Shaping a nanobody to a glyoxalase surface

The site on this Actinomycetes glyoxalase poses a problem of mixed chemistry. Its strands and loops place hydrophobic side chains beside acidic, basic and neutral polar ones, so a binder must cover greasy surface without stranding polar groups away from water. The binder here is a nanobody. All structures and effects on binding are computed by a model, not measured.

Target sequence: MDMKLELVAVPVSDVDRAKEFYVKVGFNADHDKVVTDDLRFVQLTPPGSACSICIGTGLTQMKPGSIEGLQMVIADADEAHADLKARGIEVSDVDDQPWGRFVYFSDPDGNRWSLQELPDWSTGAGGDGTNPYVADDKA

Starting nanobody: DVQLVESGGGVVQPGGSLRLSCVASGYSSRYLQMGWYRQAPGKEREKVAHIFMGGSTDYADSAKGRFTISRDESKNTVYLQMNSLRPEDTAAYYCRAISLDDLEVYWGQGTLVTVSS

The two are predicted to dock like this:
């Protein structure tokens, strides 16, 4: 059975401000509709992803800014860091871990994102077809 | 193309309980929000309870502590468990669904709840 994550609600306090932020990061704004007086639905899709987020009013009771652990994979952490800084996004330095290289940022309400560059061994290959992190740890 | 069919209404004594059900059918299979509204004679329709896509819930003050909204695992049926019913709960109860597939609002035809005074 194939499963694909489709949509994640992200709680925000100011829908226009959050929409501007996510578009600035590079998300596509697929939908923006006021469905009722108390419900606005904005769908934002990261470039190259089949999964989207939604922000708006009347979608959730979660406290604005309360999500941690939103994570996307990118090809190159140094390039992502430079690109987001050039766009004016406040981003962390690259964080180098055994399971990947990471860049962190938050939206205006404090919802936390990470961008992960996967290590080469994630496919069973290091520089020579072995897990380089296991070899480094033993040295 | 979404149809909402309510059931479970009836006549009960004060202090009694009822469980309302609403079955959604049609092309839409994803809902941003489902909920229950009610309308007493001569009054405007008012919110009773909402259940959001992620499963969190919201209640009108008049329903808190007495009513519970829930959704089955298929997410196409929503329930309203009504306990400690009072004469002022007498109303037609309507199911509402907001579809993620077309971003439209759908209403059921209503089910009558009468709490004998």
């Amino acid at each position: 059975m194939d499963m694909k994550l489709e949509l994640v609600a992200v709680p925000v306090s100011d829908v226009d401000r959050a929409k501007e932020f996510y578009v600035k990061v590079g998300f596509n704004a697929d939908h923006d509709k006021v469905v009722t007086d108390d419900l606005r639905f904005v769908q934002l899709t990261p470039p190259g992803s089949a999964c989207s987020i939604c922000i708006g009013t009347g979608l959730t009771q979660m406290k604005p800014g309360s999500i941690e652990g939103l994570q996307m994979v990118i090809a190159d952490a140094d390039e992502a860091h430079a690109d987001l800084k050039a766009r004016g996004i406040e981003v962390s330095d690259v964080d180098d871990q055994p399971w990947g290289r990471f860049v962190y940022f938050s939206d205006p309400d404090g919802n936390r994102w990470s961008l992960q560059e996967l290590p080469d061994w994630s496919t069973g290959a290091g520089g020579d077809g072995t897990n380089p992190y296991v070899a480094d740890d033993k040295a | 193309d979404v149809q909402l069919v309510e059931s479970g209404g009836g006549v009960v004594q004060p202090g009694g309980s009822l469980r309302l059900s609403c079955v959604a059918s049609g092309y839409s299979s994803r809902y941003l929000q489902m909920g229950w509204y009610r309308q007493a004679p001569g009054k405007e329709r008012e919110k009773v309870a909402h259940i959001f896509m992620g499963g969190s819930t919201d209640y009108a003050d008049s329903a808190k502590g007495r009513f519970t909204i829930s959704r089955d695992e298929s997410k196409n049926t929503v329930y309203l468990q009504m306990n400690s019913l009072r004469p002022e709960d007498t109303a037609a109860y309507y199911c509402r669904a907001i579809s993620l597939d077309d971003l439209e609002v759908y209403w059921g035809q209503g089910t009558l709840v009468t709490v004998s005074s």

Residues are numbered sequentially along each chain, not by an antibody scheme. Each variant is built on and compared with the template, the best design so far, which begins as the starting nanobody.

The first edit is L103W, in the binding loop CDR3. Leu103 rests against the target's His31, Lys33 and Phe41 and makes a backbone hydrogen bond to that lysine. The prediction is a large loss in affinity. The model finds no dependable placement for the nanobody, which suggests that an indole is too bulky for this spot.

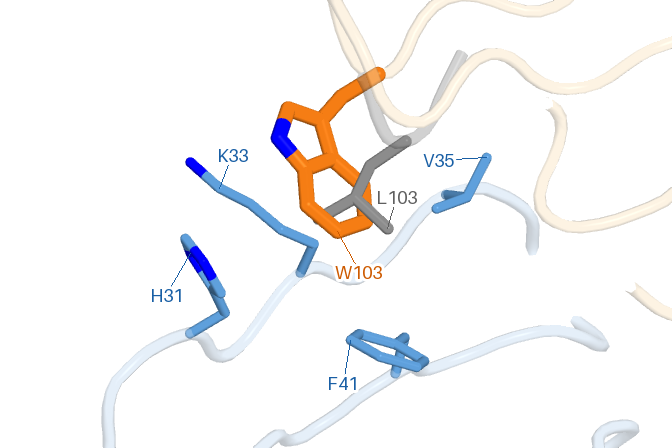
L103W beside target His31, Lys33, Val35 and Phe41, with the old side chain gray, the new one orange and target residues blue. These views use one predicted model apiece and draw its polar contacts as dashes; the description keeps to bonds found in a majority of the models.

The next variant pairs D58N in CDR2 with V105Y in CDR3. Asp58 lies against target Gln61, while Val105 only grazes target Val35 and Thr36. Applied to this binder, the pair is predicted to be neutral for binding. Tyr105 settles onto both neighbors and binder Arg96 gains a salt bridge to target Asp38, but contact with target Leu7, Leu59 and Gln61 diminishes. Gains and losses may cancel, and neither edit is kept.

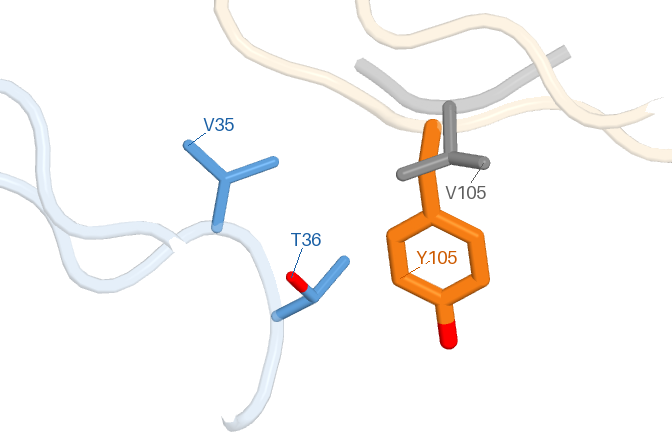
V105Y with target Val35 and Thr36.

S56L and E104N replace a CDR2 serine that touches target Gln61 and a CDR3 glutamate that forms a salt bridge with target Lys33. Modeled together, they appear to impair binding and are dropped. Leu56 reaches target Thr60 and Gln61, but binder Phe52 and Asp58 lose hold of that glutamine. Asn104 offers the lysine a hydrogen bond without an opposing charge. Either change could explain the loss.

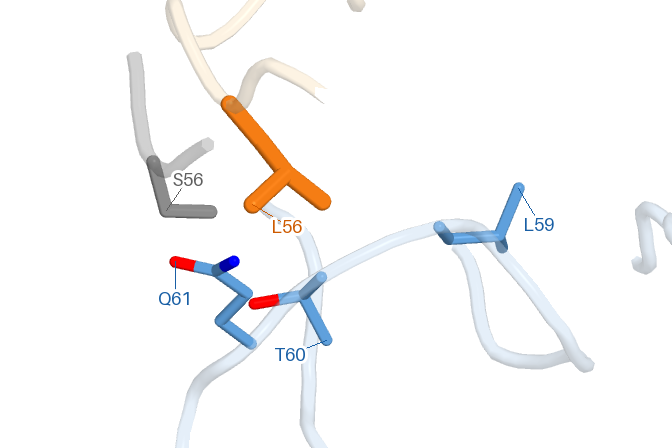
S56L with target Leu59, Thr60 and Gln61.

D58S shortens and neutralizes the CDR2 aspartate lying against target Gln61. Placed in the template, it leaves predicted binding about where it was. Ser58 scarcely reaches the glutamine, so that contact seems to contribute little. The template keeps Asp58.

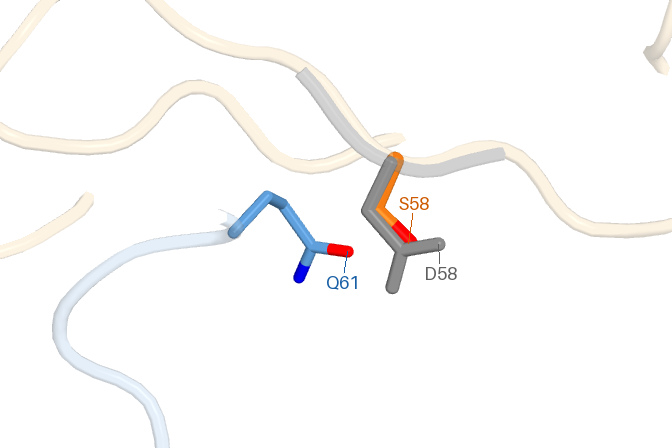
D58S with target Gln61.

F52M replaces the CDR2 ring that covers Gly58, Leu59 and Gln61 in a target loop. The model's reading is a probable gain in affinity. Met52 keeps those contacts and adds target Thr60, although binder Asp58 slips off target Gln61. A flexible side chain may follow this loop more closely than a rigid ring. This variant becomes the template.

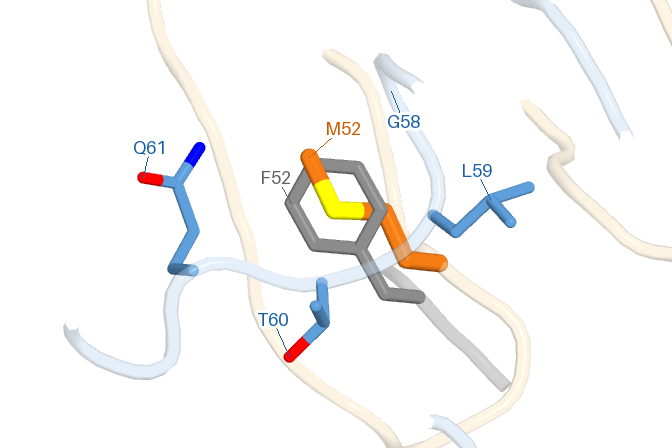
F52M with target Gly58, Leu59, Thr60 and Gln61.

L103D puts a carboxylate where leucine meets target His31, Lys33 and Phe41. The edit is predicted to be highly detrimental to binding. Asp103 hydrogen bonds to the histidine and still touches the lysine, but the phenylalanine contact and backbone hydrogen bond disappear. A polar bond apparently cannot repay the lost hydrophobic packing and the cost of stripping water from a charge. Leucine stays.

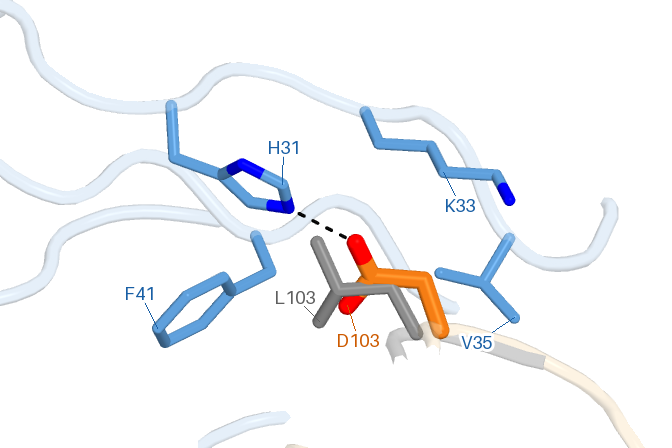
L103D with target His31, Lys33, Val35 and Phe41.

Another variant combines Q33R, M52F, T57A and V105D. Gln33, in CDR1, touches target Leu39 and hydrogen bonds to the backbone of target Gly58. Met52 covers the target loop from Gly58 to Gln61, Thr57 skims that glutamine, and Val105 skims target Val35 and Thr36. Modeled as a set, the edits appear to enhance binding, and all enter the template.

Arg33 keeps the leucine contact and trades the hydrogen bond for a salt bridge with target Asp38. Phe52 gives up target Thr60, Ala57 has no steady contact, Asp105 remains peripheral, and binder Leu32 gains target Leu59. The salt bridge plausibly helps outweigh the reversal of a favorable edit, but its contribution is not isolated.

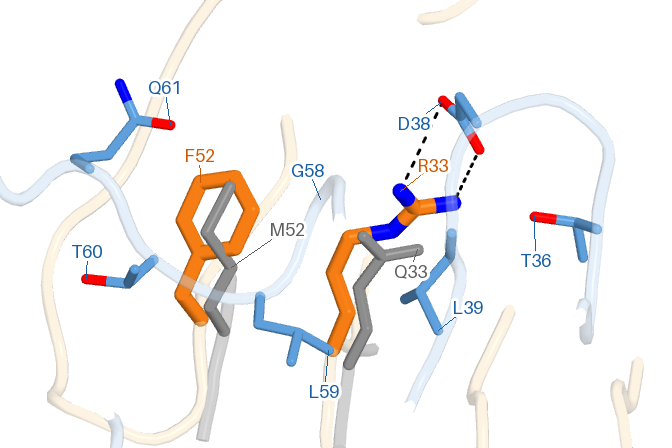
M52F and Q33R with target Asp38, Leu39 and the loop from Gly58 to Gln61.

L100R and L103I both alter CDR3. Leu100 sits on target Leu7 and Phe41, and Leu103 on target His31, Lys33 and Phe41. Placed in the template, the pair shifts predicted binding favorably and is carried forward. Ile103 preserves its predecessor's contacts, including the backbone hydrogen bond. Arg100 still lies along target Leu7 while forming a salt bridge with target Glu6 and a hydrogen bond to target Gln43. Binder Arg30 also regains a salt bridge to that glutamate, present in the starting design. Arginine's hydrocarbon stem and charged tip seem suited to this mixed patch, though either edit may contribute.

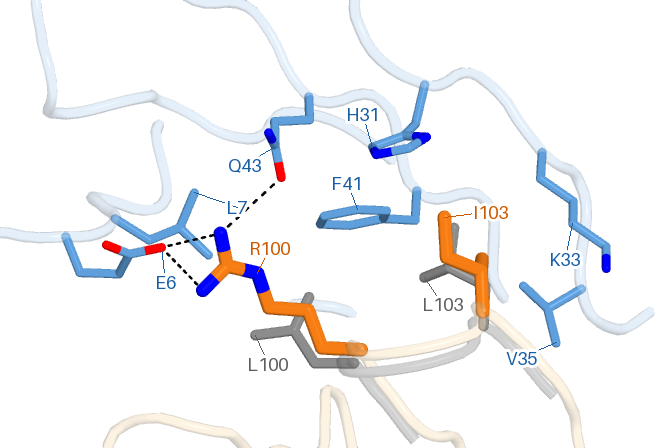
L103I and L100R with target Glu6, Leu7, His31, Lys33, Phe41 and Gln43.

D105S changes a CDR3 aspartate that now rests on target Thr36. The model indicates probably no real difference in affinity. Ser105 only brushes target Val35 and Thr36, suggesting that neither the charge nor the closer contact matters much. The template is unchanged.

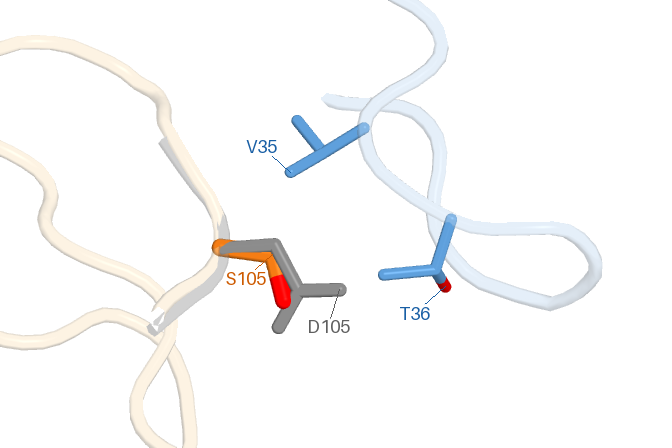
D105S with target Val35 and Thr36.

S56G, D58A, D102L and E104K span CDR2 and CDR3. Ser56 and Asp58 lightly touch target Gln61, while Asp102 grazes target Lys33 and Glu104 forms a salt bridge with it. Applied together, the edits are predicted to be severely detrimental to binding and are discarded. No reliable bound arrangement emerges. Removing acids near the target lysine and adding a like charge could cause repulsion, but the blame cannot be assigned to one edit.

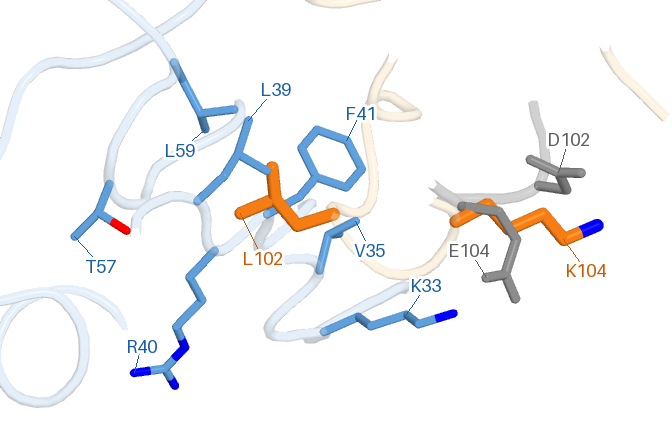
D102L and E104K, laid onto the template's pose, with target residues including Lys33, Val35 and Phe41.

L32T alters the CDR1 leucine that contacts target Phe41 and Leu59. Modeled alone, it appears to impair binding greatly, and the nanobody's position becomes uncertain. Threonine is shorter and more polar, and probably cannot span these hydrophobic side chains. Leu32 is retained.

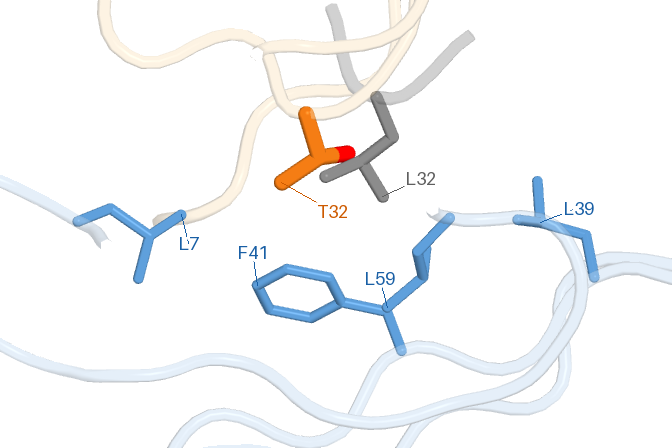
L32T with target Leu7, Leu39, Phe41 and Leu59.

L32W enlarges that same leucine, while R33K replaces the binder arginine that pairs with target Asp38 and leans on target Leu39. In the template, the edits shift predicted binding sharply for the worse and are not kept. With no trustworthy pose to inspect, crowding by the indole and the shorter reach of lysine are only possible explanations.

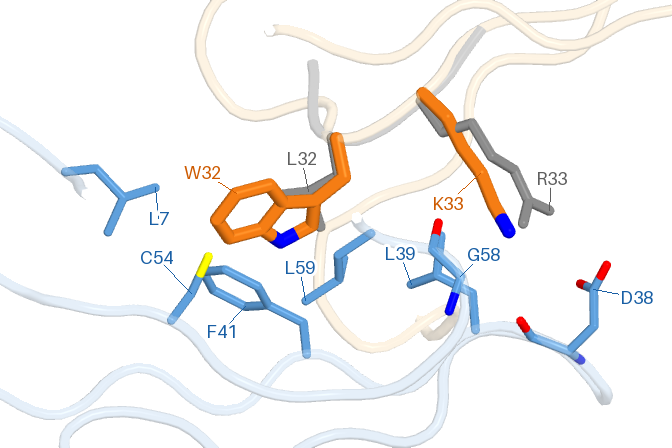
R33K and L32W, laid onto the template's pose, with target Asp38, Leu39, Phe41 and Leu59.

R33N, F52Y, M53F and I98V involve all three binding loops. Arg33 engages target Asp38 and Leu39, Phe52 covers the loop around target Leu59, Met53 touches target Leu7, and Ile98 lies on target Val35 and Leu39. The prediction is a large loss in affinity, so the template stands.

Tyr52 adds target Thr60, Phe53 adds target Ala9 and Cys54, and Val98 keeps the same partners. Asn33 hydrogen bonds to the backbone of target Gly58 but forfeits the salt bridge and leucine contact. That forfeit may be decisive, although the other edits could also hurt. Touching more residues does not ensure better predicted binding.

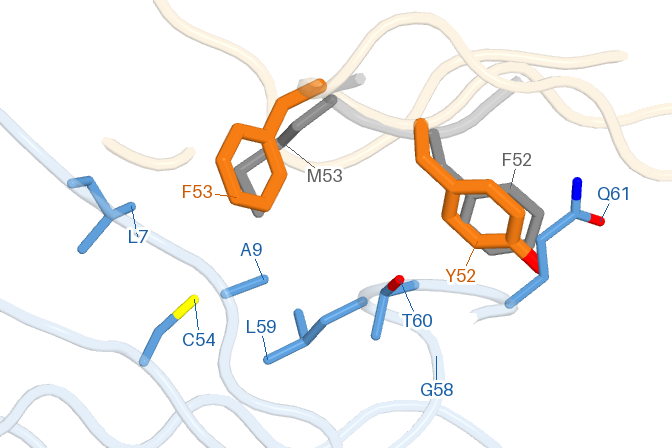
F52Y and M53F with target Leu7, Ala9, Cys54 and the loop from Gly58 to Gln61.

L32I reshapes the leucine on target Phe41 and Leu59, and R100L removes the arginine engaging target Glu6, Leu7 and Gln43. Applied to this binder, the pair is predicted to be detrimental to binding and is set aside. Ile32 adds target Leu39, and Leu100 rests on target Leu7 and Phe41. However, target Glu6 loses its salt bridges to binder positions 30 and 100, and binder Met53 leaves target Leu7. Lost charge pairing is a likely cause, though isoleucine's shape may share in it.

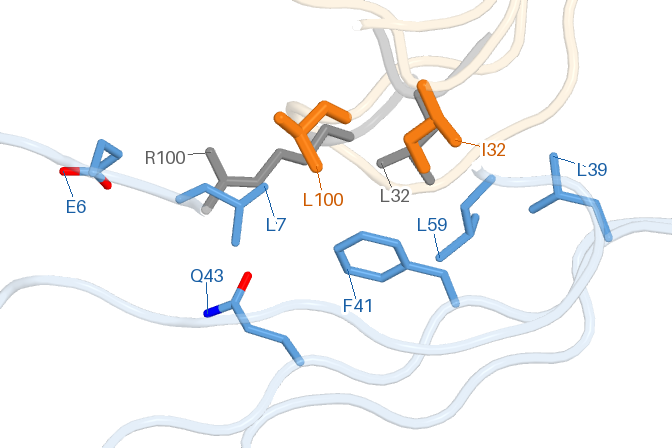
R100L and L32I with target Glu6, Leu7, Leu39, Phe41, Gln43 and Leu59.

I103Y and D105S replace the isoleucine against target His31, Lys33 and Phe41 and the aspartate on target Thr36. In the model they appear to impair binding, and neither is adopted. Tyr103 loses the histidine contact and backbone hydrogen bond, Ser105 makes only glancing contact, and binder Glu104 loses its salt bridge to the lysine. Since D105S alone is about neutral, tyrosine is probably responsible, perhaps because its ring displaces this stretch of CDR3.

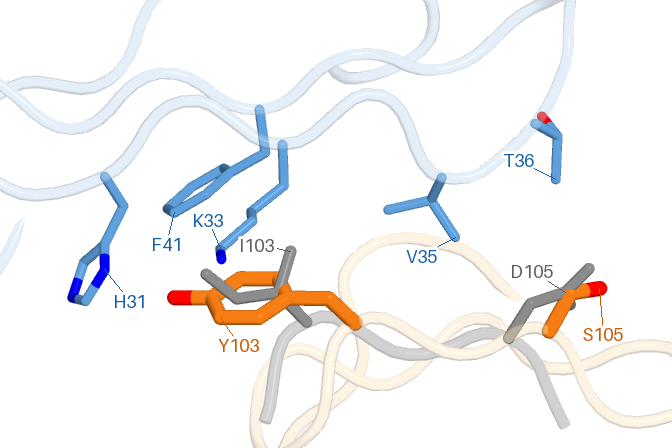
I103Y and D105S with target His31, Lys33, Val35, Thr36 and Phe41.

R30Q, R33H, I98K and R100V replace the arginines paired with target Glu6 and Asp38, along with the isoleucine on target Val35 and Leu39. Placed in the template, they shift computed binding very unfavorably and are rejected. The model cannot settle on a complex. Plausibly the target's acids lose their partners while a lysine is forced against hydrophobic surface, but these effects cannot be separated.

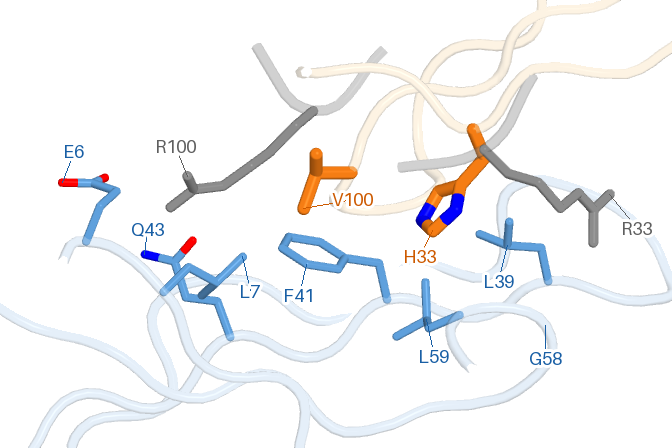
R100V and R33H, laid onto the template's pose, with target Glu6, Leu7, Leu39, Phe41 and Gln43.

L32Y and E104F put aromatic rings in place of the leucine on target Phe41 and Leu59 and the glutamate paired with target Lys33. The model points to a large loss in affinity and gives no convincing bound geometry. Crowding at binder position 32 and removal of the salt bridge are both reasonable suspects. Neither edit is kept.

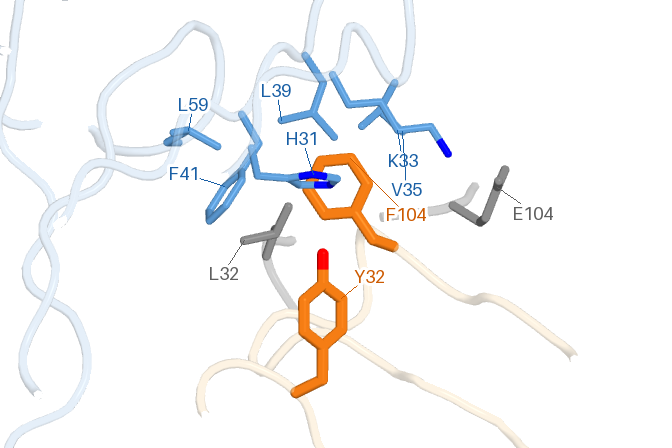
E104F and L32Y with target His31, Lys33, Leu39, Phe41 and Leu59.

The best design overall is therefore the template established by L100R and L103I. It also carries Q33R, T57A and V105D, with position 52 back at phenylalanine. Its interface is modeled with confidence, and it is predicted to bind far better than the starting nanobody.

Final nanobody: DVQLVESGGGVVQPGGSLRLSCVASGYSSRYLRMGWYRQAPGKEREKVAHIFMGGSADYADSAKGRFTISRDESKNTVYLQMNSLRPEDTAAYYCRAISRDDIEDYWGQGTLVTVSS

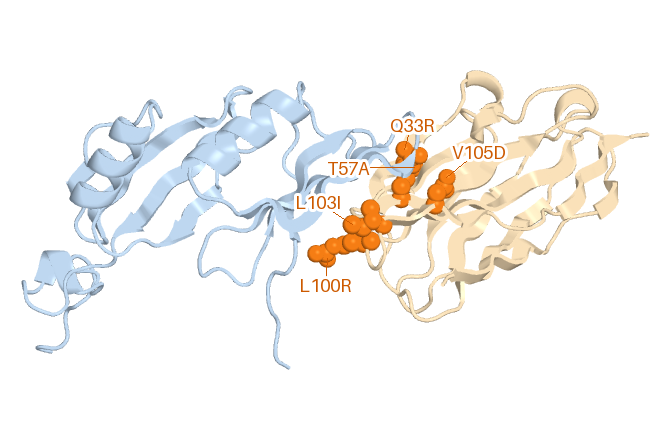
The whole final complex, with the target pale blue, the binder pale orange and side chains that differ from the start as orange spheres.

Against this target, the predictions favor medium-sized aliphatic side chains on the hydrophobic surface. Binder Leu32 covers target Phe41 and Leu59, binder Ile98 covers target Val35 and Leu39, and leucine or isoleucine at binder position 103 fits against target His31, Lys33 and Phe41 while keeping its backbone hydrogen bond. In CDR2, Met53 meets target Leu7, and phenylalanine or methionine at position 52 covers the loop around target Leu59, with methionine ahead in the only direct comparison.

Around that surface, the predictions favor complementary charges: binder Arg30 and Arg100 for target Glu6, binder Arg33 for target Asp38, and binder Glu104 for target Lys33. The evidence for these pairings comes from combined edits, so their individual worth is uncertain. Binder positions 58 and 105 appear tolerant of change. The edits to avoid, by these predictions, are those that put aromatic or small polar side chains at binder positions 32 and 103, or that give up a salt bridge for extra hydrophobic contact.